The target is the PTS lactose/cellobiose transporter subunit IIA from Faecalibacterium.

Target sequence: MAEEKKIDLEEMSLEIITNVGTARSMYVEAVEAAKAGNFEEAHNLVAEGEKIFINGHHAHADLVNAKVGVEDLQYMFLVMHAEDQLMSAETLKIVCDQLIDLLEQNASKAN

Starting minibinder sequence: GLKEQVEEVEKEQAEVLSELLKVIREQKEDDGEHFEEYMEIYKDLFIQLRILQPALDSLTIAKLIQDVMNA

Folding the sequences together gives this model.
């Protein structure tokens, strides 16, 4: 009677891409804030980006558990791009964290 | 410079992703008759996305490092 919930691979992939892309942008903005000496803002942007990234990560977990048939093969390319975006954002966060730490450490040597 | 290069690659990535979504939606309405033709288009667009992502990441990281070194 009620259709078993079929995961919308397009919607889920776009949810990943959107959340992860937003997080990625926030990590870049955090470095800009740190360059301006706004270290509280930089750390807040990273923390907010991480919250948004986790939403994308949760959507990916649902997608990994999804059942995919031959009629869904066209969405596989979108899913693979979403997964590439997840890895890209995690890598970029690491770089941004290190740059922010360096900038903050250098600024604090003022005593 | 690096800022313009990052923006150019970002724009190109957005355009390719938009085209991929458009073709997926067109196939959904056309259903069945042109499957292999659609698959070749998807493959081409995905290969473009897979090339663009590391280019974007590399340029973004390079810009971030340059900006920090000049700060």
């Amino acid at each position: 009677m009620a259709e078993e919930k079929k995961i919308d691979l397009e919607e889920m992939s776009l949810e990943i891409i959107t959340n992860v892309g937003t997080a990625r942008s926030m990590y870049v903005e955090a470095v800009e804030a740190a360059k301006a000496g706004n270290f509280e803002e930089a750390h807040n942007l990273v923390a907010e980006g991480e919250k948004i990234f986790i939403n994308g990560h949760h959507a990916h977990a649902d997608l990994v558990n999804a059942k995919v048939g031959v009629e869904d093969l066209q969405y596989m390319f979108l899913v693979m791009h979403a997964e590439d975006q997840l890895m890209s954002a995690e890598t970029l966060k690491i770089v941004c964290d290190q740059l922010i730490d360096l900038l903050e450490q250098n600024a604090s040597k003022a005593n | 410079g690096l800022k313009e290069q990052v923006e150019e690659v970002e724009k190109e990535q957005a355009e390719v992703l938009s085209e991929l979504l458009k073709v997926i939606r067109e196939q959904k309405e056309d259903d069945g008759e042109h499957f292999e033709e659609y698959m070749e288009i998807y493959k081409d667009l995905f290969i473009q996305l897979r090339i663009l992502q590391p280019a974007l990441d590399s340029l973004t990281i390079a810009k971030l490092i340059q900006d920090v070194m000049n700060a």

Every structure and outcome here comes from computation rather than laboratory measurement.

What does F46->L do to the starting design? F46, on the binder's second helix, rests against the target's F77 and M80.

Prediction: The mutant ranks worse. Leucine keeps F77 and touches target H81 but loses M80, and binder T60 loses its hydrogen bond to target R24. A branched aliphatic side chain probably covers this patch less well than an aromatic ring.

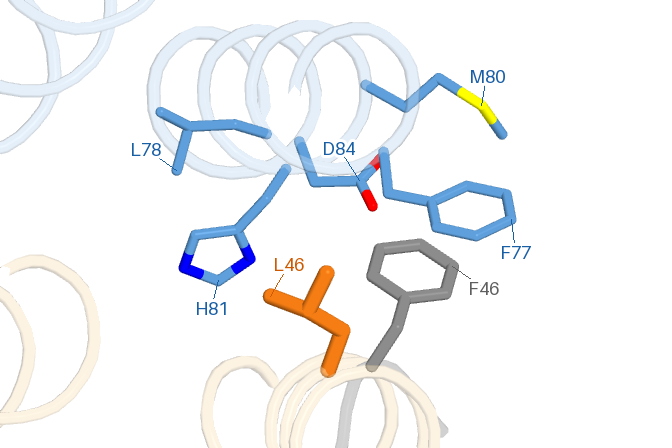
F46->L near target F77, M80 and H81, with the old side chain in gray, the new one in orange and the target's residues in blue. Only one of the repeated predictions is pictured each time, with dashes for its possible hydrogen bonds; the text follows the consensus of the predictions, so the two can differ.

How does L17->M compare with the starting design? L17 lies on the binder's first helix, against target H81.

Prediction: Computed binding goes down. Methionine contacts target L78 instead of H81, and binder L21, Q53 and L56 each lose a packing contact. Although still hydrophobic, the longer, more flexible side chain may seat the binder differently.

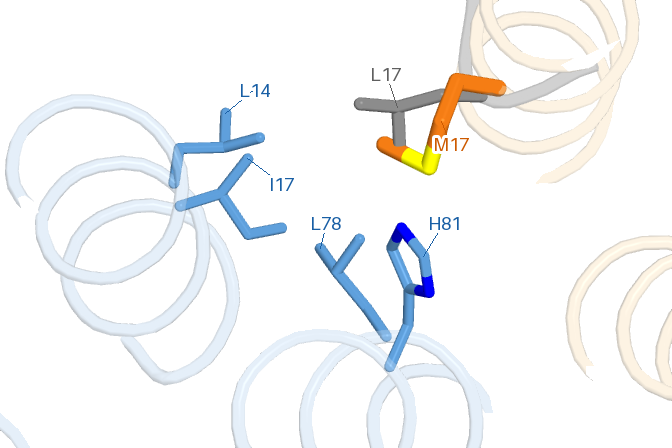
L17->M with target L14, I17, L78 and H81.

What happens with R50->L + L56->T? Both are on the binder's second helix, where R50 forms a salt bridge with target D84 and L56 leans on target R24.

Prediction: This mutant scores far below the starting design, and no reliable bound arrangement emerges. One substitution removes a charge pair and the other shrinks a hydrophobic side chain, but their effects cannot be separated here.

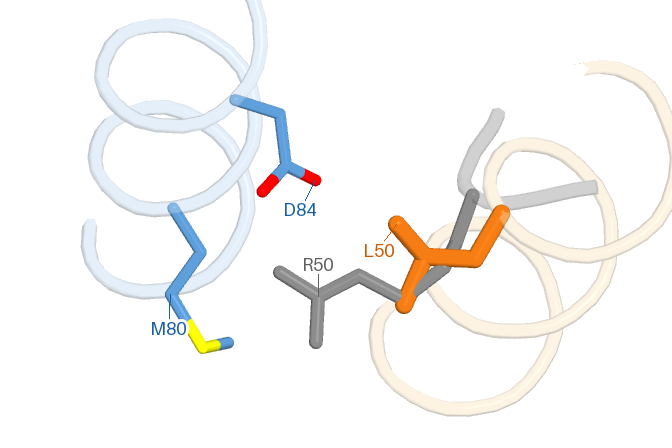
R50->L beside target M80 and D84, with the mutant laid onto the earlier design's pose.

What is the effect of F46->N? This puts a small amide in place of the binder ring that meets target F77 and M80.

Prediction: The substitution is predicted to be strongly deleterious, and the binder cannot be placed with confidence. Asparagine is short and polar, so it probably offers these nonpolar neighbors even less than leucine does.

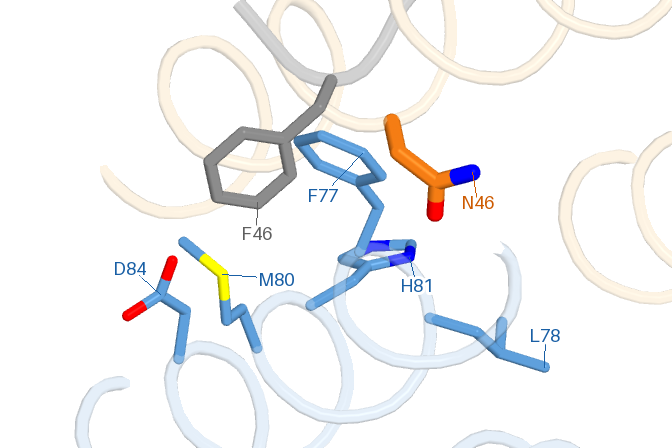
F46->N with target F77, M80, H81 and D84.

How does L49->E fare? L49, on the binder's second helix, sits against the ring of target H81.

Prediction: The mutant ranks worse than the starting design. Glutamate keeps the H81 contact and adds a hydrogen bond to it, but also brings a negative charge close to target D84. Binder K43 and Q53 lose packing contacts too. Repulsion between the two acids plausibly outweighs the new bond.

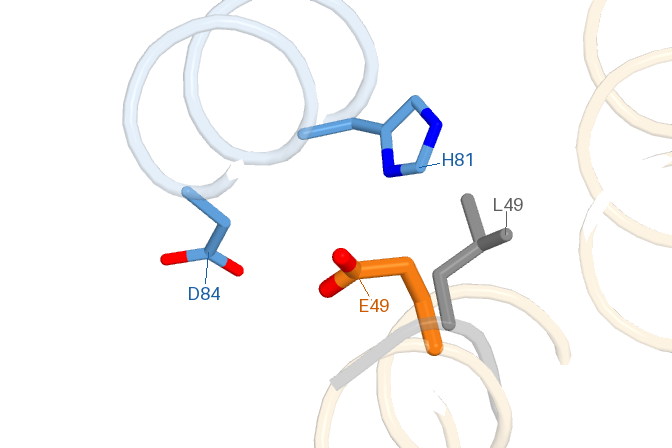
L49->E next to target H81 and D84.

What does L21->V change? From the binder's first helix, L21 reaches target E10, L14 and L78.

Prediction: The substitution is predicted to be neutral and is not kept. Valine touches only L14, while binder I24 picks up the contact with L78. A smaller hydrophobic residue seems adequate here, perhaps because its neighbor covers some of the vacated surface.

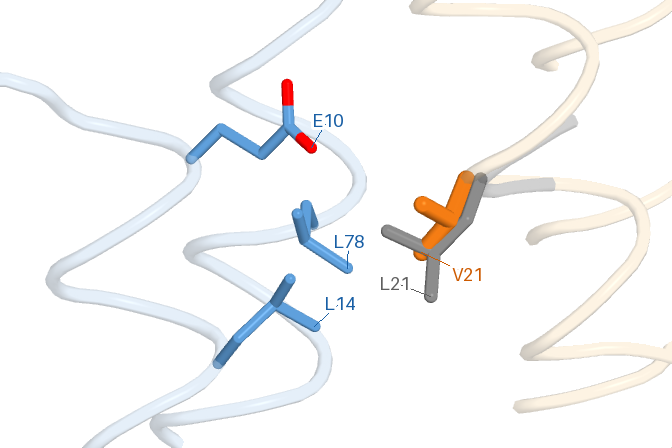
L21->V with target E10, L14 and L78.

What follows from Y42->P + K43->D? On the binder's second helix, Y42 contacts target Q74 and F77, and K43 also lies along F77.

Prediction: The pair scores below the starting design. Proline retains F77 but not Q74, aspartate only grazes F77, and binder L20 loses target L78. Proline may distort the helix, and aspartate lacks lysine's long carbon chain for covering a ring. Either could be responsible.

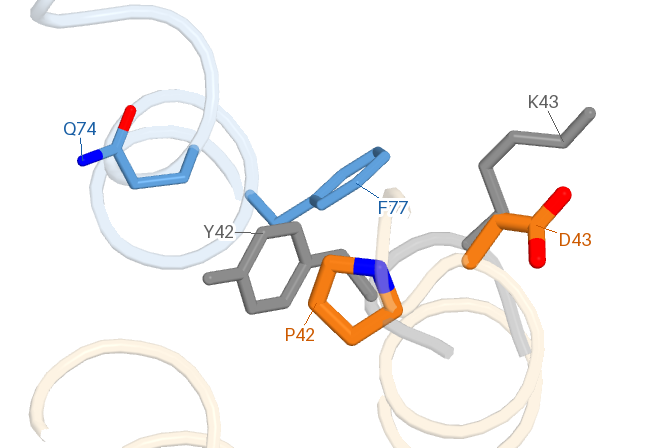
Y42->P + K43->D near target Q74 and F77.

How does F46->Y compare? It adds a hydroxyl to the binder ring that contacts target F77 and M80.

Prediction: Computed binding goes up, and this mutant becomes the best design so far. Tyrosine keeps both contacts, extends to target H81 and D84, and hydrogen bonds to D84. Elsewhere, binder I24, F35 and I61 gain contacts with target L78, L73 and L92, respectively, while the losses include binder R50's salt bridge to D84. Tyrosine likely suits this spot because its ring covers nonpolar surface while its hydroxyl meets the acid at the edge.

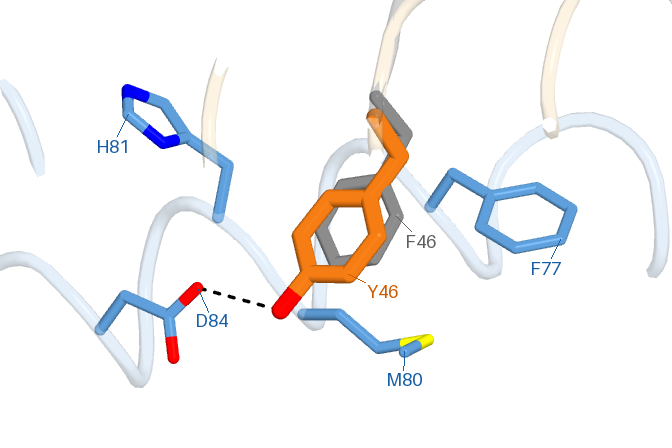
F46->Y with target F77, M80, H81 and D84.

With Y46 in place, what does Q13->R do? Q13, on the binder's first helix, only brushes target H81 and Q85.

Prediction: The mutant ranks worse than the best design so far. Arginine lies against H81 and hydrogen bonds to it, and binder Q27 and T60 also gain hydrogen bonds. However, binder K28 loses its salt bridge to target E10 and its contact with target Y75. Those losses may matter more than the gains, though the contacts do not settle it.

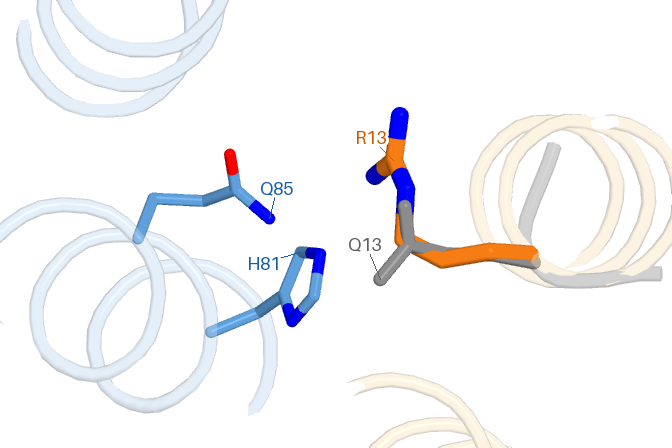
Q13->R beside target H81 and Q85.

What comes of Y46->I + Q53->H? Binder Y46 spans target F77, M80, H81 and D84. Farther along the second helix, Q53 hydrogen bonds to target Q85 and S88.

Prediction: Computed binding goes down sharply, leaving no dependable model of the complex. Isoleucine has neither ring nor hydroxyl, and histidine may not reproduce glutamine's hydrogen bonds. The result fits a preference for an aromatic residue at binder position 46, but neither substitution can be blamed alone.

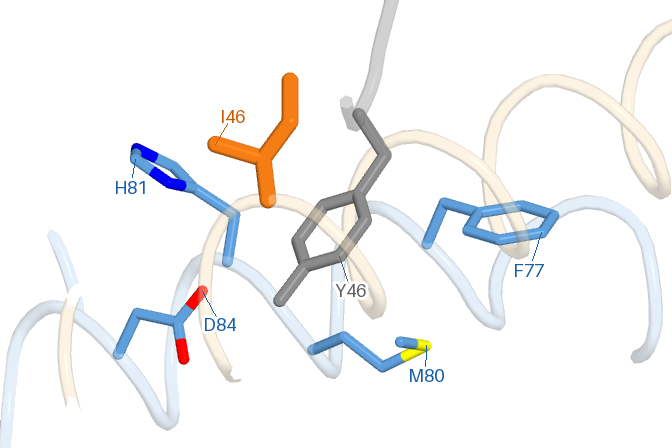
Y46->I near target F77, M80, H81 and D84, with the mutant laid onto the earlier design's pose.

What is the effect of Q27->H? Q27, late in the binder's first helix, rests on target Q74.

Prediction: The mutant ranks about level with the best design so far and is not adopted. Histidine makes only a glancing contact with Q74, which suggests that close packing at this spot contributes little.

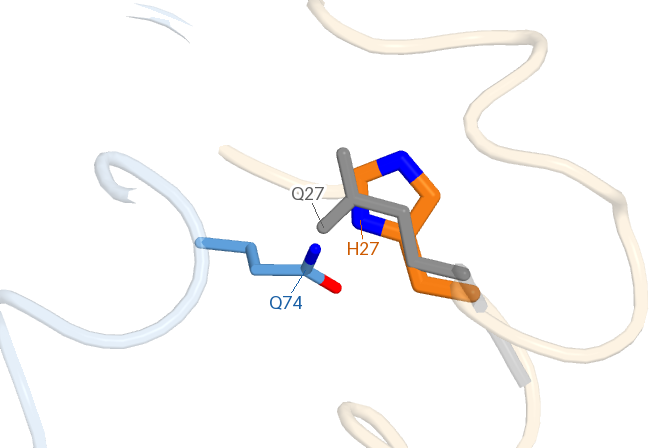
Q27->H next to target Q74.

How does L20->S + I24->Y fare? On the binder's first helix, L20 contacts target L78, and I24 contacts both Y75 and L78.

Prediction: Together they are predicted to be strongly deleterious. Serine has no consistent target contact, while tyrosine reaches E10, Q74, Y75 and L78. On the second helix, binder F35, Q53 and I61 all lose packing contacts. Serine may leave a hydrophobic gap, or the bulky tyrosine may shift the binder out of position.

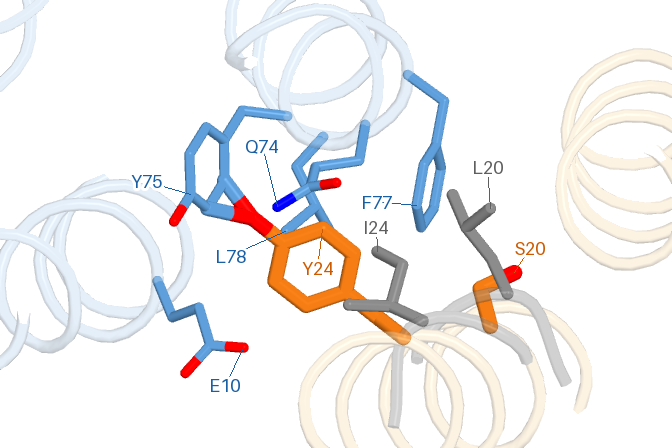
L20->S + I24->Y with target E10, Q74, Y75, F77 and L78.

What happens with L21->K? In the best design so far, binder L21 touches target E10, L14 and L78.

Prediction: The mutant ranks far worse. Lysine keeps only L14 and forms no salt bridge with E10, and binder I24 loses L78. Valine also touches only L14 yet is tolerated, so the likely problem is an unpaired charge among hydrophobic side chains, with I24 no longer compensating.

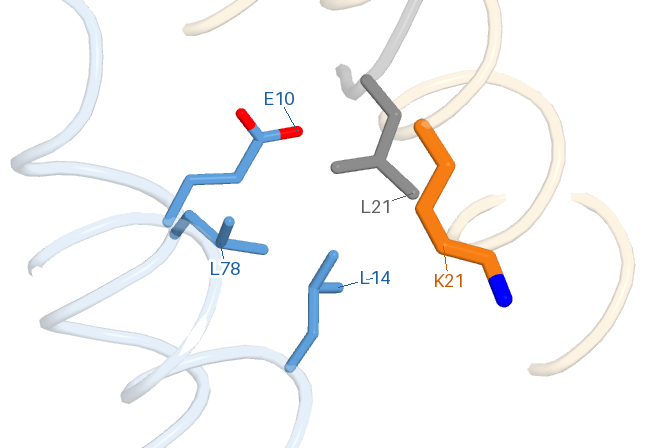
L21->K with target E10, L14 and L78.

What does Y42->S + A71->S do? Binder Y42 contacts target Q74 and F77, while A71, in the loop at the binder's C-terminus, just skims target K35.

Prediction: The pair scores above the best design so far and takes its place, with both serines carried forward. S42 keeps F77 but gives up Q74, and S71 settles against K35. A large ring thus appears unnecessary at binder position 42. These small contact changes do not clearly explain the gain, and neither serine can be credited alone.

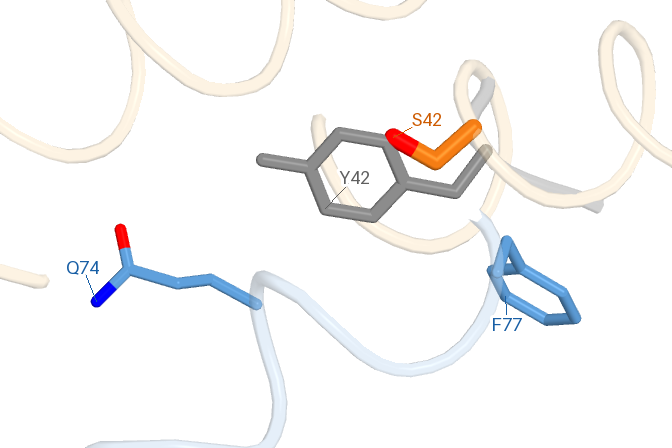
Y42->S near target Q74 and F77.

How does R50->K compare? In the best design so far, R50 on the binder's second helix has only a marginal contact with target D84.

Prediction: Computed binding is essentially unchanged, and arginine stays. Lysine makes no lasting target contact. Elsewhere, binder L17 gains target I17 and binder I61 loses target L92. With Y46 engaging D84, the arginine probably has little left to contribute.

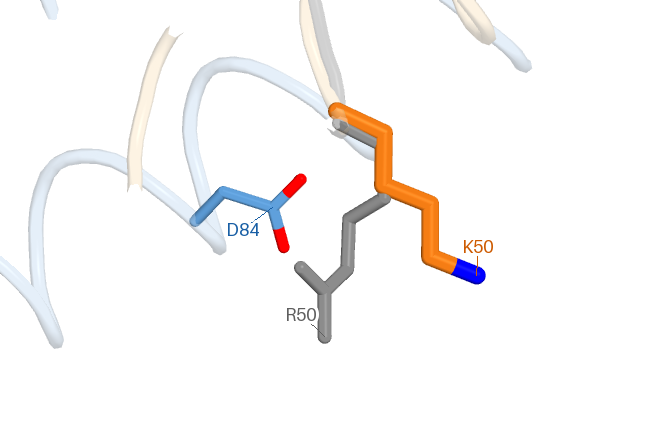
R50->K beside target D84.

What comes of L17->N + F35->V? On the binder's first helix, L17 lightly touches target I17, L78 and H81. On the second, F35 rests against target L73.

Prediction: The mutant scores far below the best design so far. Asparagine merely grazes I17, and valine has no stable target contact. Binder R50 regains its salt bridge to target D84, but Y46 packs less closely there and I61 loses target L92. Both substitutions remove hydrophobic bulk, which could weaken the interface or the binder's own fold. Their separate shares are unknown.

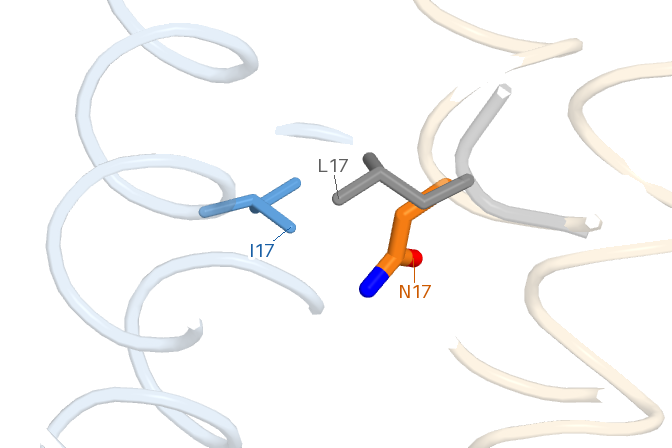
L17->N near target I17, with the old binder laid onto the new pose.

What does R50->L do on its own? Binder R50 is still only just within reach of target D84.

Prediction: The substitution is predicted to be neutral and is not kept. Leucine likewise only brushes D84, and binder Y46 and I61 lose some packing. A positive charge seems dispensable here. This casts suspicion on L56->T in the earlier pair, but that mutant was built on the F46 design, where R50 still formed a salt bridge, so the cause remains open.

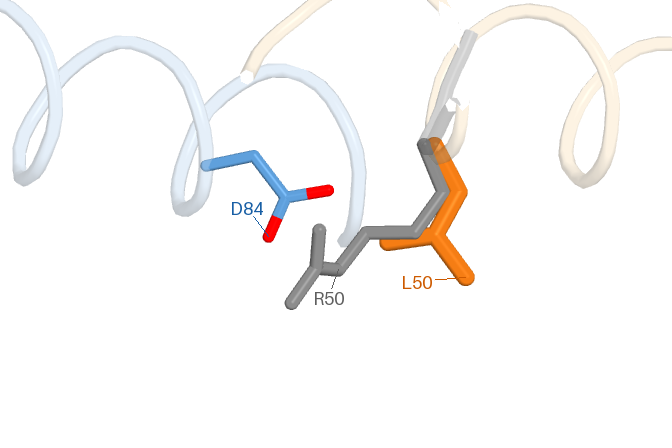
R50->L beside target D84.

The best design overall carries Y42->S + F46->Y + A71->S. It ranks far better than the starting design, and its interface is predicted with confidence.

Final sequence: GLKEQVEEVEKEQAEVLSELLKVIREQKEDDGEHFEEYMEISKDLYIQLRILQPALDSLTIAKLIQDVMNS

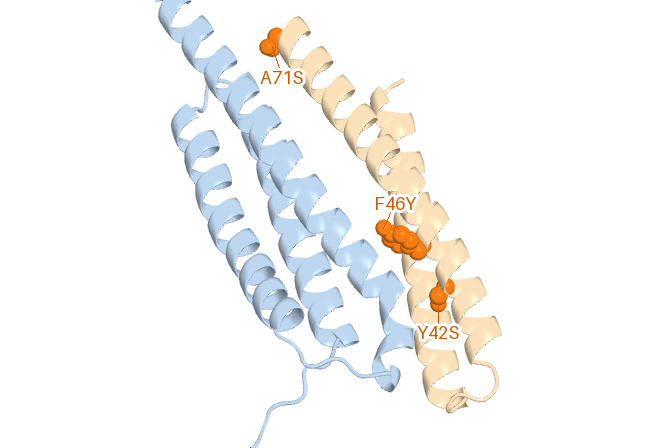
The whole final complex, with the target in pale blue, the binder in pale orange and the side chains that differ from the start as orange spheres.

The predictions favor an aromatic residue at binder position 46, covering target F77, M80 and H81. Tyrosine, which also hydrogen bonds to target D84, does best of those tried. They also favor hydrophobic side chains around target L14 and L78, supplied by binder L20, L21 and I24. Leucine or valine serves at position 21, and leucine is preferred to methionine at 17 and to glutamate at 49.

In the modelled complex, binder F35 and M39 cover target L73, while I61, L64 and V68 line a hydrophobic stretch that includes target L92, V95, L99 and L103. Binder R25 and K28 pair with target E10, D57 pairs with target R24, and Q53 hydrogen bonds to target Q85 and S88. None of these binder residues is tested alone. Binder positions 27 and 50 tolerate the single substitutions tried, and serines at 42 and 71 are favored as a pair.

The predictions argue against a non-aromatic residue at binder position 46, lysine at 21, arginine at 13 and an acid at 49, close to target D84. They also caution against judging a design by a new hydrogen bond, since computed binding can fall even as one forms.